# Reading an antibody interface on a DUF424 family protein

Our target is a DUF424 family protein from Nitrososphaerota: MHVEQNRQSRRLMSEEYAVRKMLYKGSLMVNICDKELLGRTLKEGELEVNISKDYFYEQLMDKEGIIALLKECSIANLVGEKTIENALRLKLASELSIRRIDNVPFLMIFKFTSGY

Our starting binder is an antibody Fv: VH: DVQLQESGPSLVKPSQTLSLTCSVTGDLVADYSWSWIRKFPGNRLEYMGYVYNEDYLFYNPSLKSRISITRDTSKNQYYLDLNSVTTEDTATYYCANGSLRYWGQGTLVTVSA VL: DIVLTQSPATLSVTPGNSVSLSCRASQSVYSYLHWYQQKSHESPRLLIKYASTRVSGIPSRFRGRGRGTRFRLSINSVETEDFGMYFCQQSFAVPYTFGGGTKLEIK

Binder residues carry the prefix HC for the heavy chain or LC for the light chain, and the others belong to the target. Numbering is sequential along each chain. Every structure and binding effect here is computed, and nothing is measured.

Let's look at the site. The heavy chain meets a target loop running through R10, L12 and E15, and reaches across to K35, K53 and Y57. The light chain lies against a helix bearing E64, G65, A68, L69 and E72, and against strand residues K21, L28 and Q59. Each design modifies the best design so far and is compared with it.

## The helix and the R10 to E15 loop

We begin with LC Y50T, in CDR-L2, where the tyrosine lies against the target helix at E64, G65 and A68. The modelled interface deteriorates. Threonine keeps no lasting contact with the target. Glycine and alanine offer a shallow surface that a broad ring can cover, and threonine is probably too short to reach it.

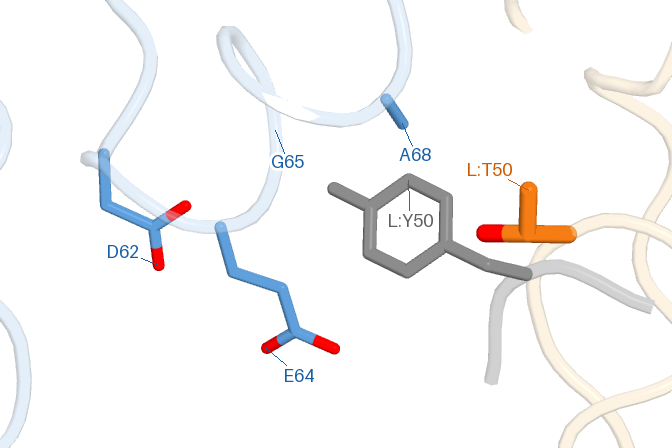
LC Y50T beside target D62, E64, G65 and A68, with the old side chain in gray, the new one in orange and target residues in blue. Dashes in these pictures mark polar contacts in a single prediction; only those that persist from model to model count as bonds in the text.

Next we combine HC Y102S with LC F92Q. The CDR-H3 tyrosine rests on target R10, R11 and L12 and hydrogen bonds to the R11 backbone. The CDR-L3 phenylalanine covers K21 and L28, while its backbone bonds to K21. This pair is strongly disfavored by the calculation. The binder can no longer be placed with confidence, so we have no new contacts to read. Losing aromatic packing at separate parts of the site is a plausible cause, but we cannot apportion the blame.

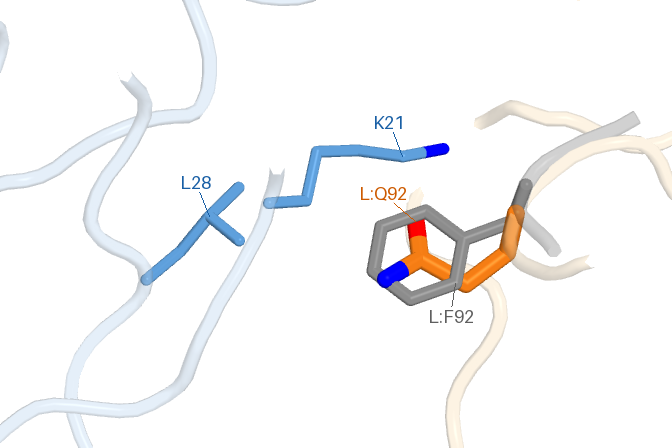
LC F92Q with target K21 and L28.

Now take HC Y32H with HC D55E. The tyrosine, in CDR-H1, spans target L12, M13 and S14, and the aspartate, in CDR-H2, bonds to K53 through its own backbone. The predicted effect is neutral. Histidine packs against L12 alone, glutamate preserves the K53 bond, and HC D27 gains a hydrogen bond to the L12 backbone. That bond may offset the smaller ring's reduced coverage.

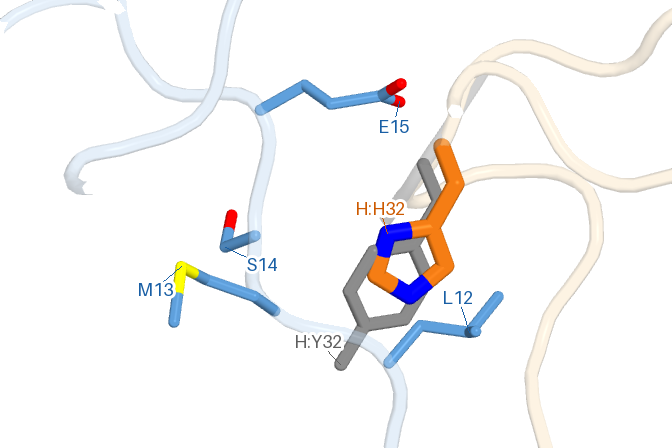
HC Y32H with target L12, M13, S14 and E15.

HC N97T alters a CDR-H3 asparagine that sits against target L12. The modelled interface is essentially unchanged. Threonine touches the same leucine, which suggests that a compact side chain is enough here.

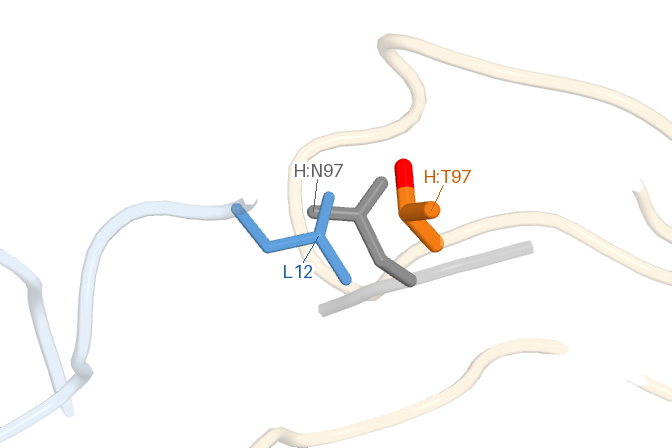
HC N97T next to target L12.

The following design pairs HC Y102E with LC Y30T. The first tyrosine is the one on target R10, R11 and L12, and the second, in CDR-L1, packs against L28 and E72. The predicted effect is negative. Despite the nearby arginines, glutamate finds no stable partner, and threonine only grazes L28 and E72. HC V2 also loses its packing on L12, although HC R101 gains a salt bridge to D62. Opposite charge seems a poor substitute for a fitted ring, but either change could account for the loss. We still have the starting design as our best.

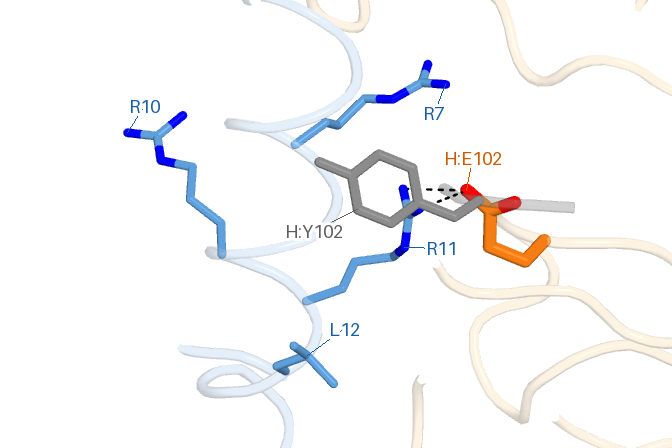
HC Y102E with target R7, R10, R11 and L12.

## The rim and the light-chain loops

HC D31K reverses a charge in CDR-H1, where the aspartate only brushes target S14 and K35. The change is favored by the calculation, and this becomes the best design so far. Lysine makes just the same faint contacts, so they do not explain the gain. Longer-range electrostatics or loop conformation might contribute, but that is speculation.

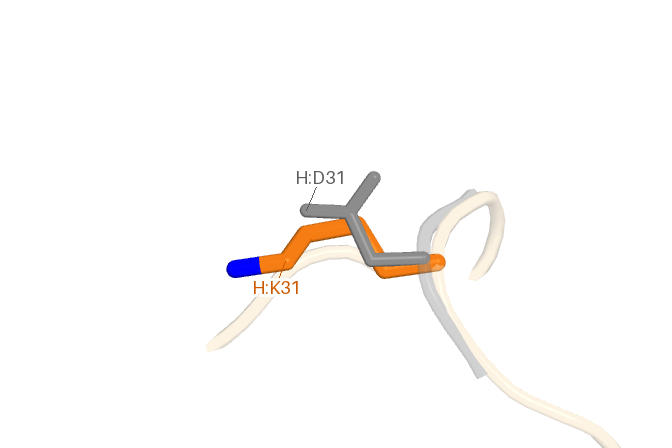
HC D31K, with no target residue near enough to be drawn.

With HC K31 in place, we try LC Y50D, again replacing the ring on target E64, G65 and A68. The modelled interface deteriorates. Aspartate has no persistent contact, and its neighbors shift. LC Y30 stops packing on E72, LC K49 stops packing on E64, and LC Y32 loses its bond to the G65 backbone. In exchange, HC Y50 packs on Q59, LC Y32 packs on E72, and the LC S91 backbone bonds to K21. Since threonine also fares poorly here, the missing ring is the likely common cause, and repulsion from E64 may add to it.

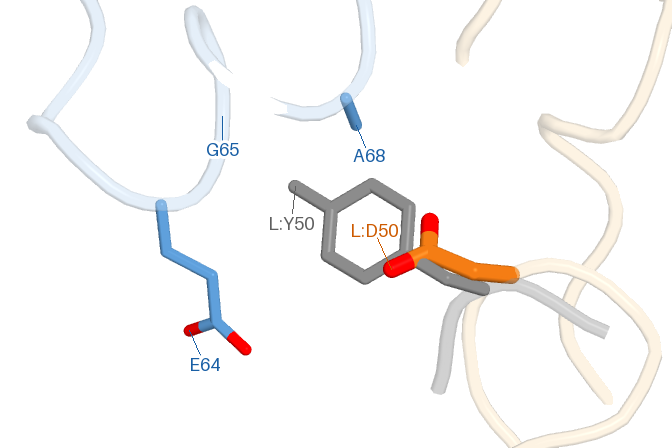
LC Y50D with target E64, G65 and A68.

We now combine HC D55E, at the backbone bond to target K53, with LC Y30F, at the ring against L28 and E72. The calculation shows no real preference. The K53 bond persists, and phenylalanine keeps both contacts while also reaching L23. Both changes are conservative, and they appear to preserve what the original residues supply.

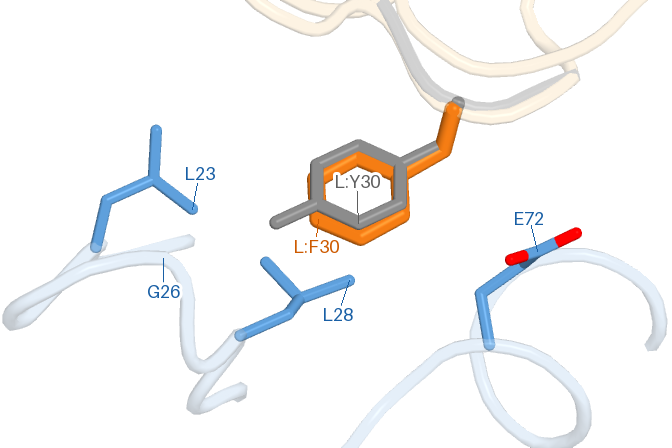
LC Y30F with target L23, G26, L28 and E72.

Consider HC N97D together with LC Y96F. The asparagine contacts target L12, and the CDR-L3 tyrosine hydrogen bonds to Q59. The predicted effect is negligible. Aspartate stays against L12, while phenylalanine, lacking the hydroxyl, hardly meets Q59. Elsewhere, LC S56 gains a hydrogen bond to Q8. Either the Q59 bond is worth little or other shifts compensate for it.

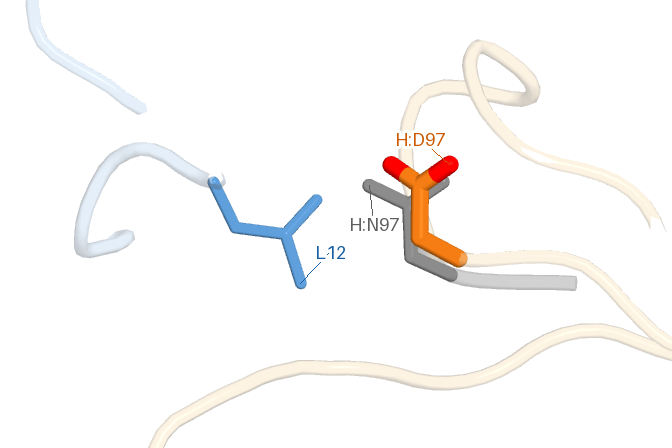
HC N97D next to target L12.

HC D55N removes the charge from the residue whose backbone bonds to target K53. The modelled interface holds level. Asparagine makes the same bond, so the aspartate's charge apparently adds little, even with a lysine close by.

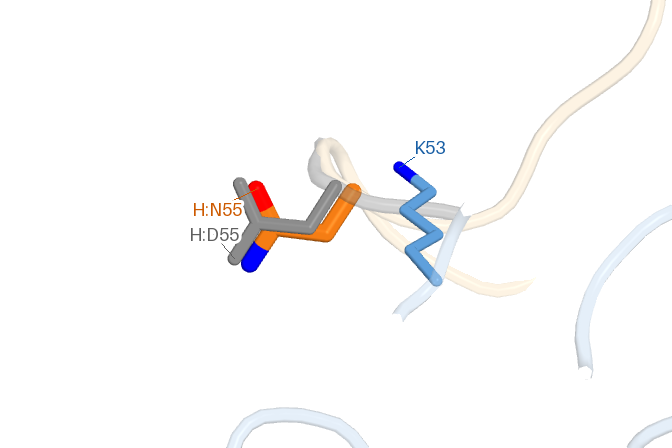
HC D55N next to target K53.

Then comes LC Y32F, in CDR-L1. This tyrosine packs against target A68 and L69 and hydrogen bonds to the backbone at G65 and L69. The predicted effect is positive, and we carry the change forward alongside HC K31. Phenylalanine retains the packing and gives up the hydrogen bonding. A hydroxyl must shed water to enter an interface, and the backbone of a helix is largely bonded already, so a plain ring may suit this nonpolar patch better.

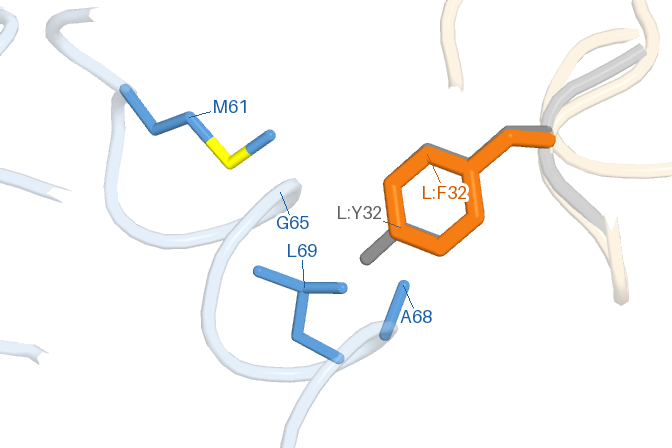
LC Y32F with target M61, G65, A68 and L69.

Next door, LC S31G removes a side chain from a residue that bonds to target E72 through both its hydroxyl and its backbone. The calculation is indifferent. Glycine keeps only the backbone bond, suggesting that the hydroxyl contributes little, perhaps because water serves the glutamate just as well.

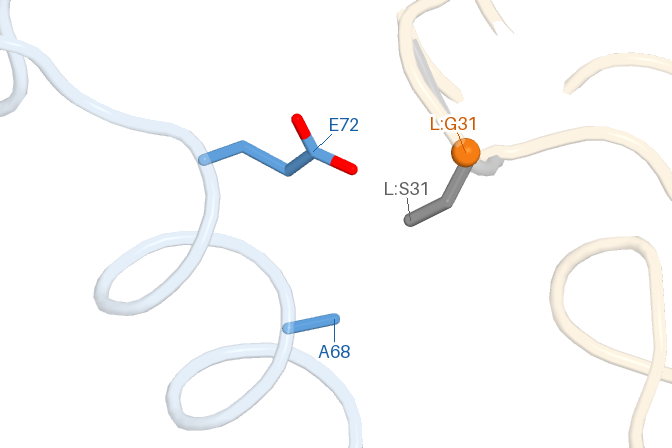
LC S31G with target A68 and E72.

## The contacts around K53, Q59, E15 and L28

Here is HC D55E on its own, at the backbone contact with target K53. Once more the predicted effect is neutral. The bond remains, though HC V2 loses its packing against R10. Aspartate, glutamate and asparagine all behave alike, as we would expect if the main chain does the work.

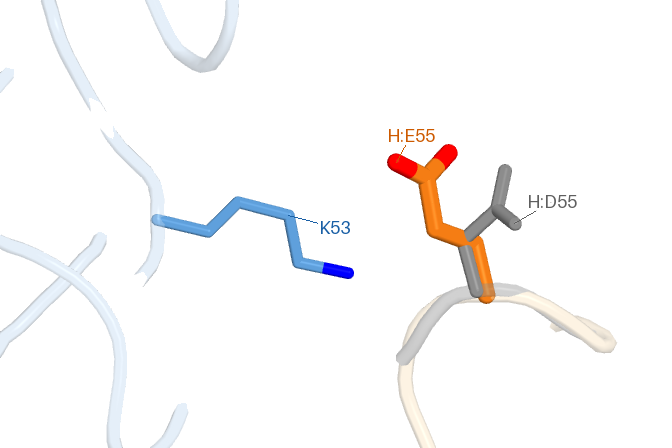
HC D55E next to target K53.

We turn to HC S99N in CDR-H3, together with LC V94L in CDR-L3. Neither original residue is in regular contact with the target. The modelled interface improves, and both changes join the best design so far. Asparagine hydrogen bonds to target D62, and leucine packs against Q59. Each slightly longer side chain seems to close a gap, with an amide facing a carboxylate and a hydrocarbon lying along a glutamine. Because they arrive together, we cannot credit either alone.

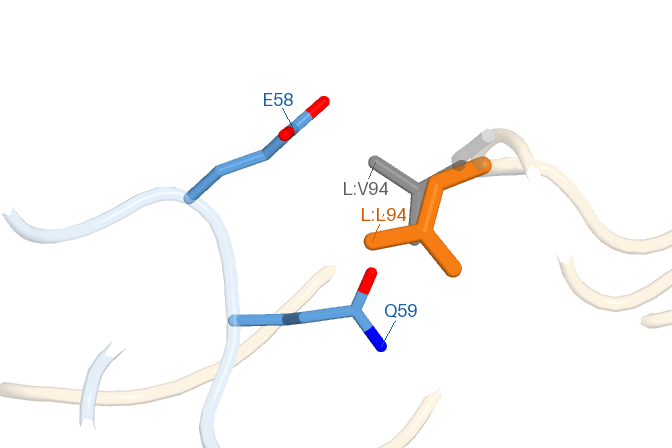
LC V94L with target E58 and Q59.

Now we pair HC S33Y with LC S56Y. The CDR-H1 serine bonds to target E15 through its side chain and its backbone, while the CDR-L2 serine only skims Q8. This design is disfavored by the calculation. HC Y33 packs against E15 without the hydrogen bonds, LC Y56 just grazes R7, and LC L94 loses its contact with Q59. A bulky ring may spoil the close polar fit at E15, although the pairing leaves the cause uncertain.

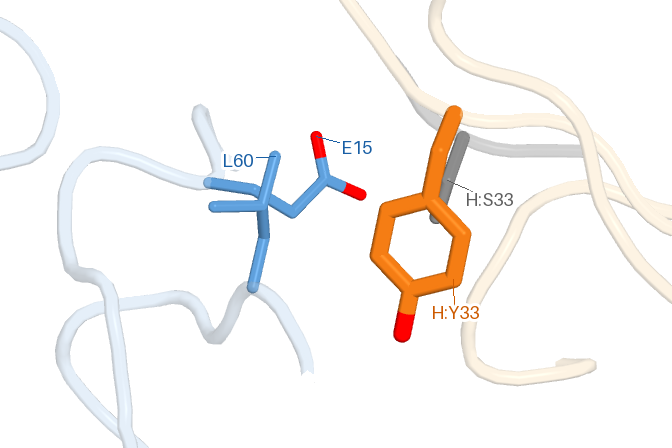
HC S33Y with target E15 and L60.

LC Y30F by itself takes the hydroxyl off the ring that lies against target L28 and E72. The modelled interface is about the same, so the tyrosine stays. Phenylalanine keeps those contacts, and both it and LC F92 now reach L23. The hydroxyl looks dispensable, and the extra contact brings no evident predicted gain.

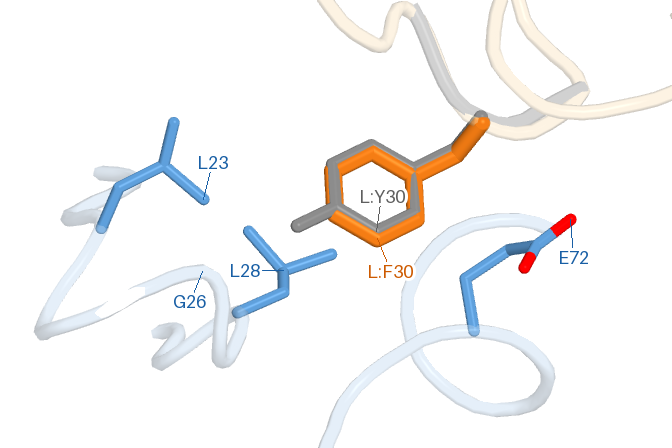
LC Y30F with target L23, G26, L28 and E72.

## What the target asks of a binder

The best design overall carries HC D31K, HC S99N, LC Y32F and LC V94L. Its interface is modelled with confidence, and the calculation favors it over the start by a large margin.

Here is its sequence: VH: DVQLQESGPSLVKPSQTLSLTCSVTGDLVAKYSWSWIRKFPGNRLEYMGYVYNEDYLFYNPSLKSRISITRDTSKNQYYLDLNSVTTEDTATYYCANGNLRYWGQGTLVTVSA VL: DIVLTQSPATLSVTPGNSVSLSCRASQSVYSFLHWYQQKSHESPRLLIKYASTRVSGIPSRFRGRGRGTRFRLSINSVETEDFGMYFCQQSFALPYTFGGGTKLEIK

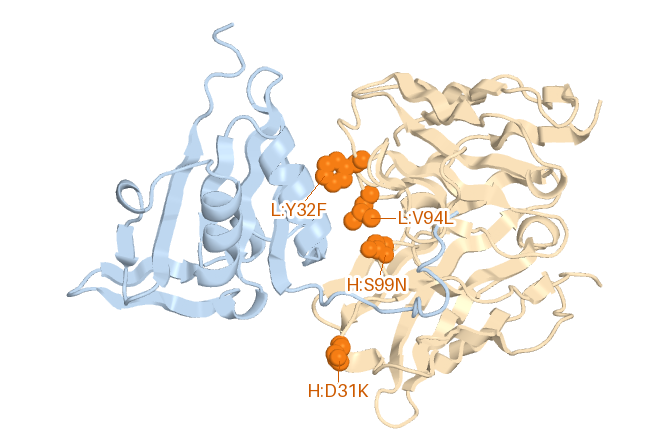
The final complex, with the target in pale blue, the binder in pale orange and side chains that differ from the start as orange spheres.

On the target helix, the predictions favor aromatic cover, with tyrosine at LC 50 against E64 and A68, and phenylalanine at LC 32 against A68 and L69. They also support keeping rings at HC 102 on the R10 to L12 stretch, and at LC 30 and LC 92 near L28, though that evidence comes from paired changes. HC Y52 and HC Y56 cover the region around target K35, K53, Y57 and L60, but their importance is untested.

The calculation further favors lysine over aspartate at HC 31, for unclear reasons, and the combination of asparagine at HC 99 facing target D62 with leucine at LC 94 against Q59. A small hydrogen-bonding serine looks the safer choice at HC 33, opposite E15. HC 55, HC 97 and LC 31 tolerate the modest changes tried.

What the predictions discourage is trading well-packed rings for smaller polar or acidic side chains, and probably crowding target E15 with a large one. They favor a binder that keeps its aromatic packing and closes nearby gaps with side chains matched to the surface they face.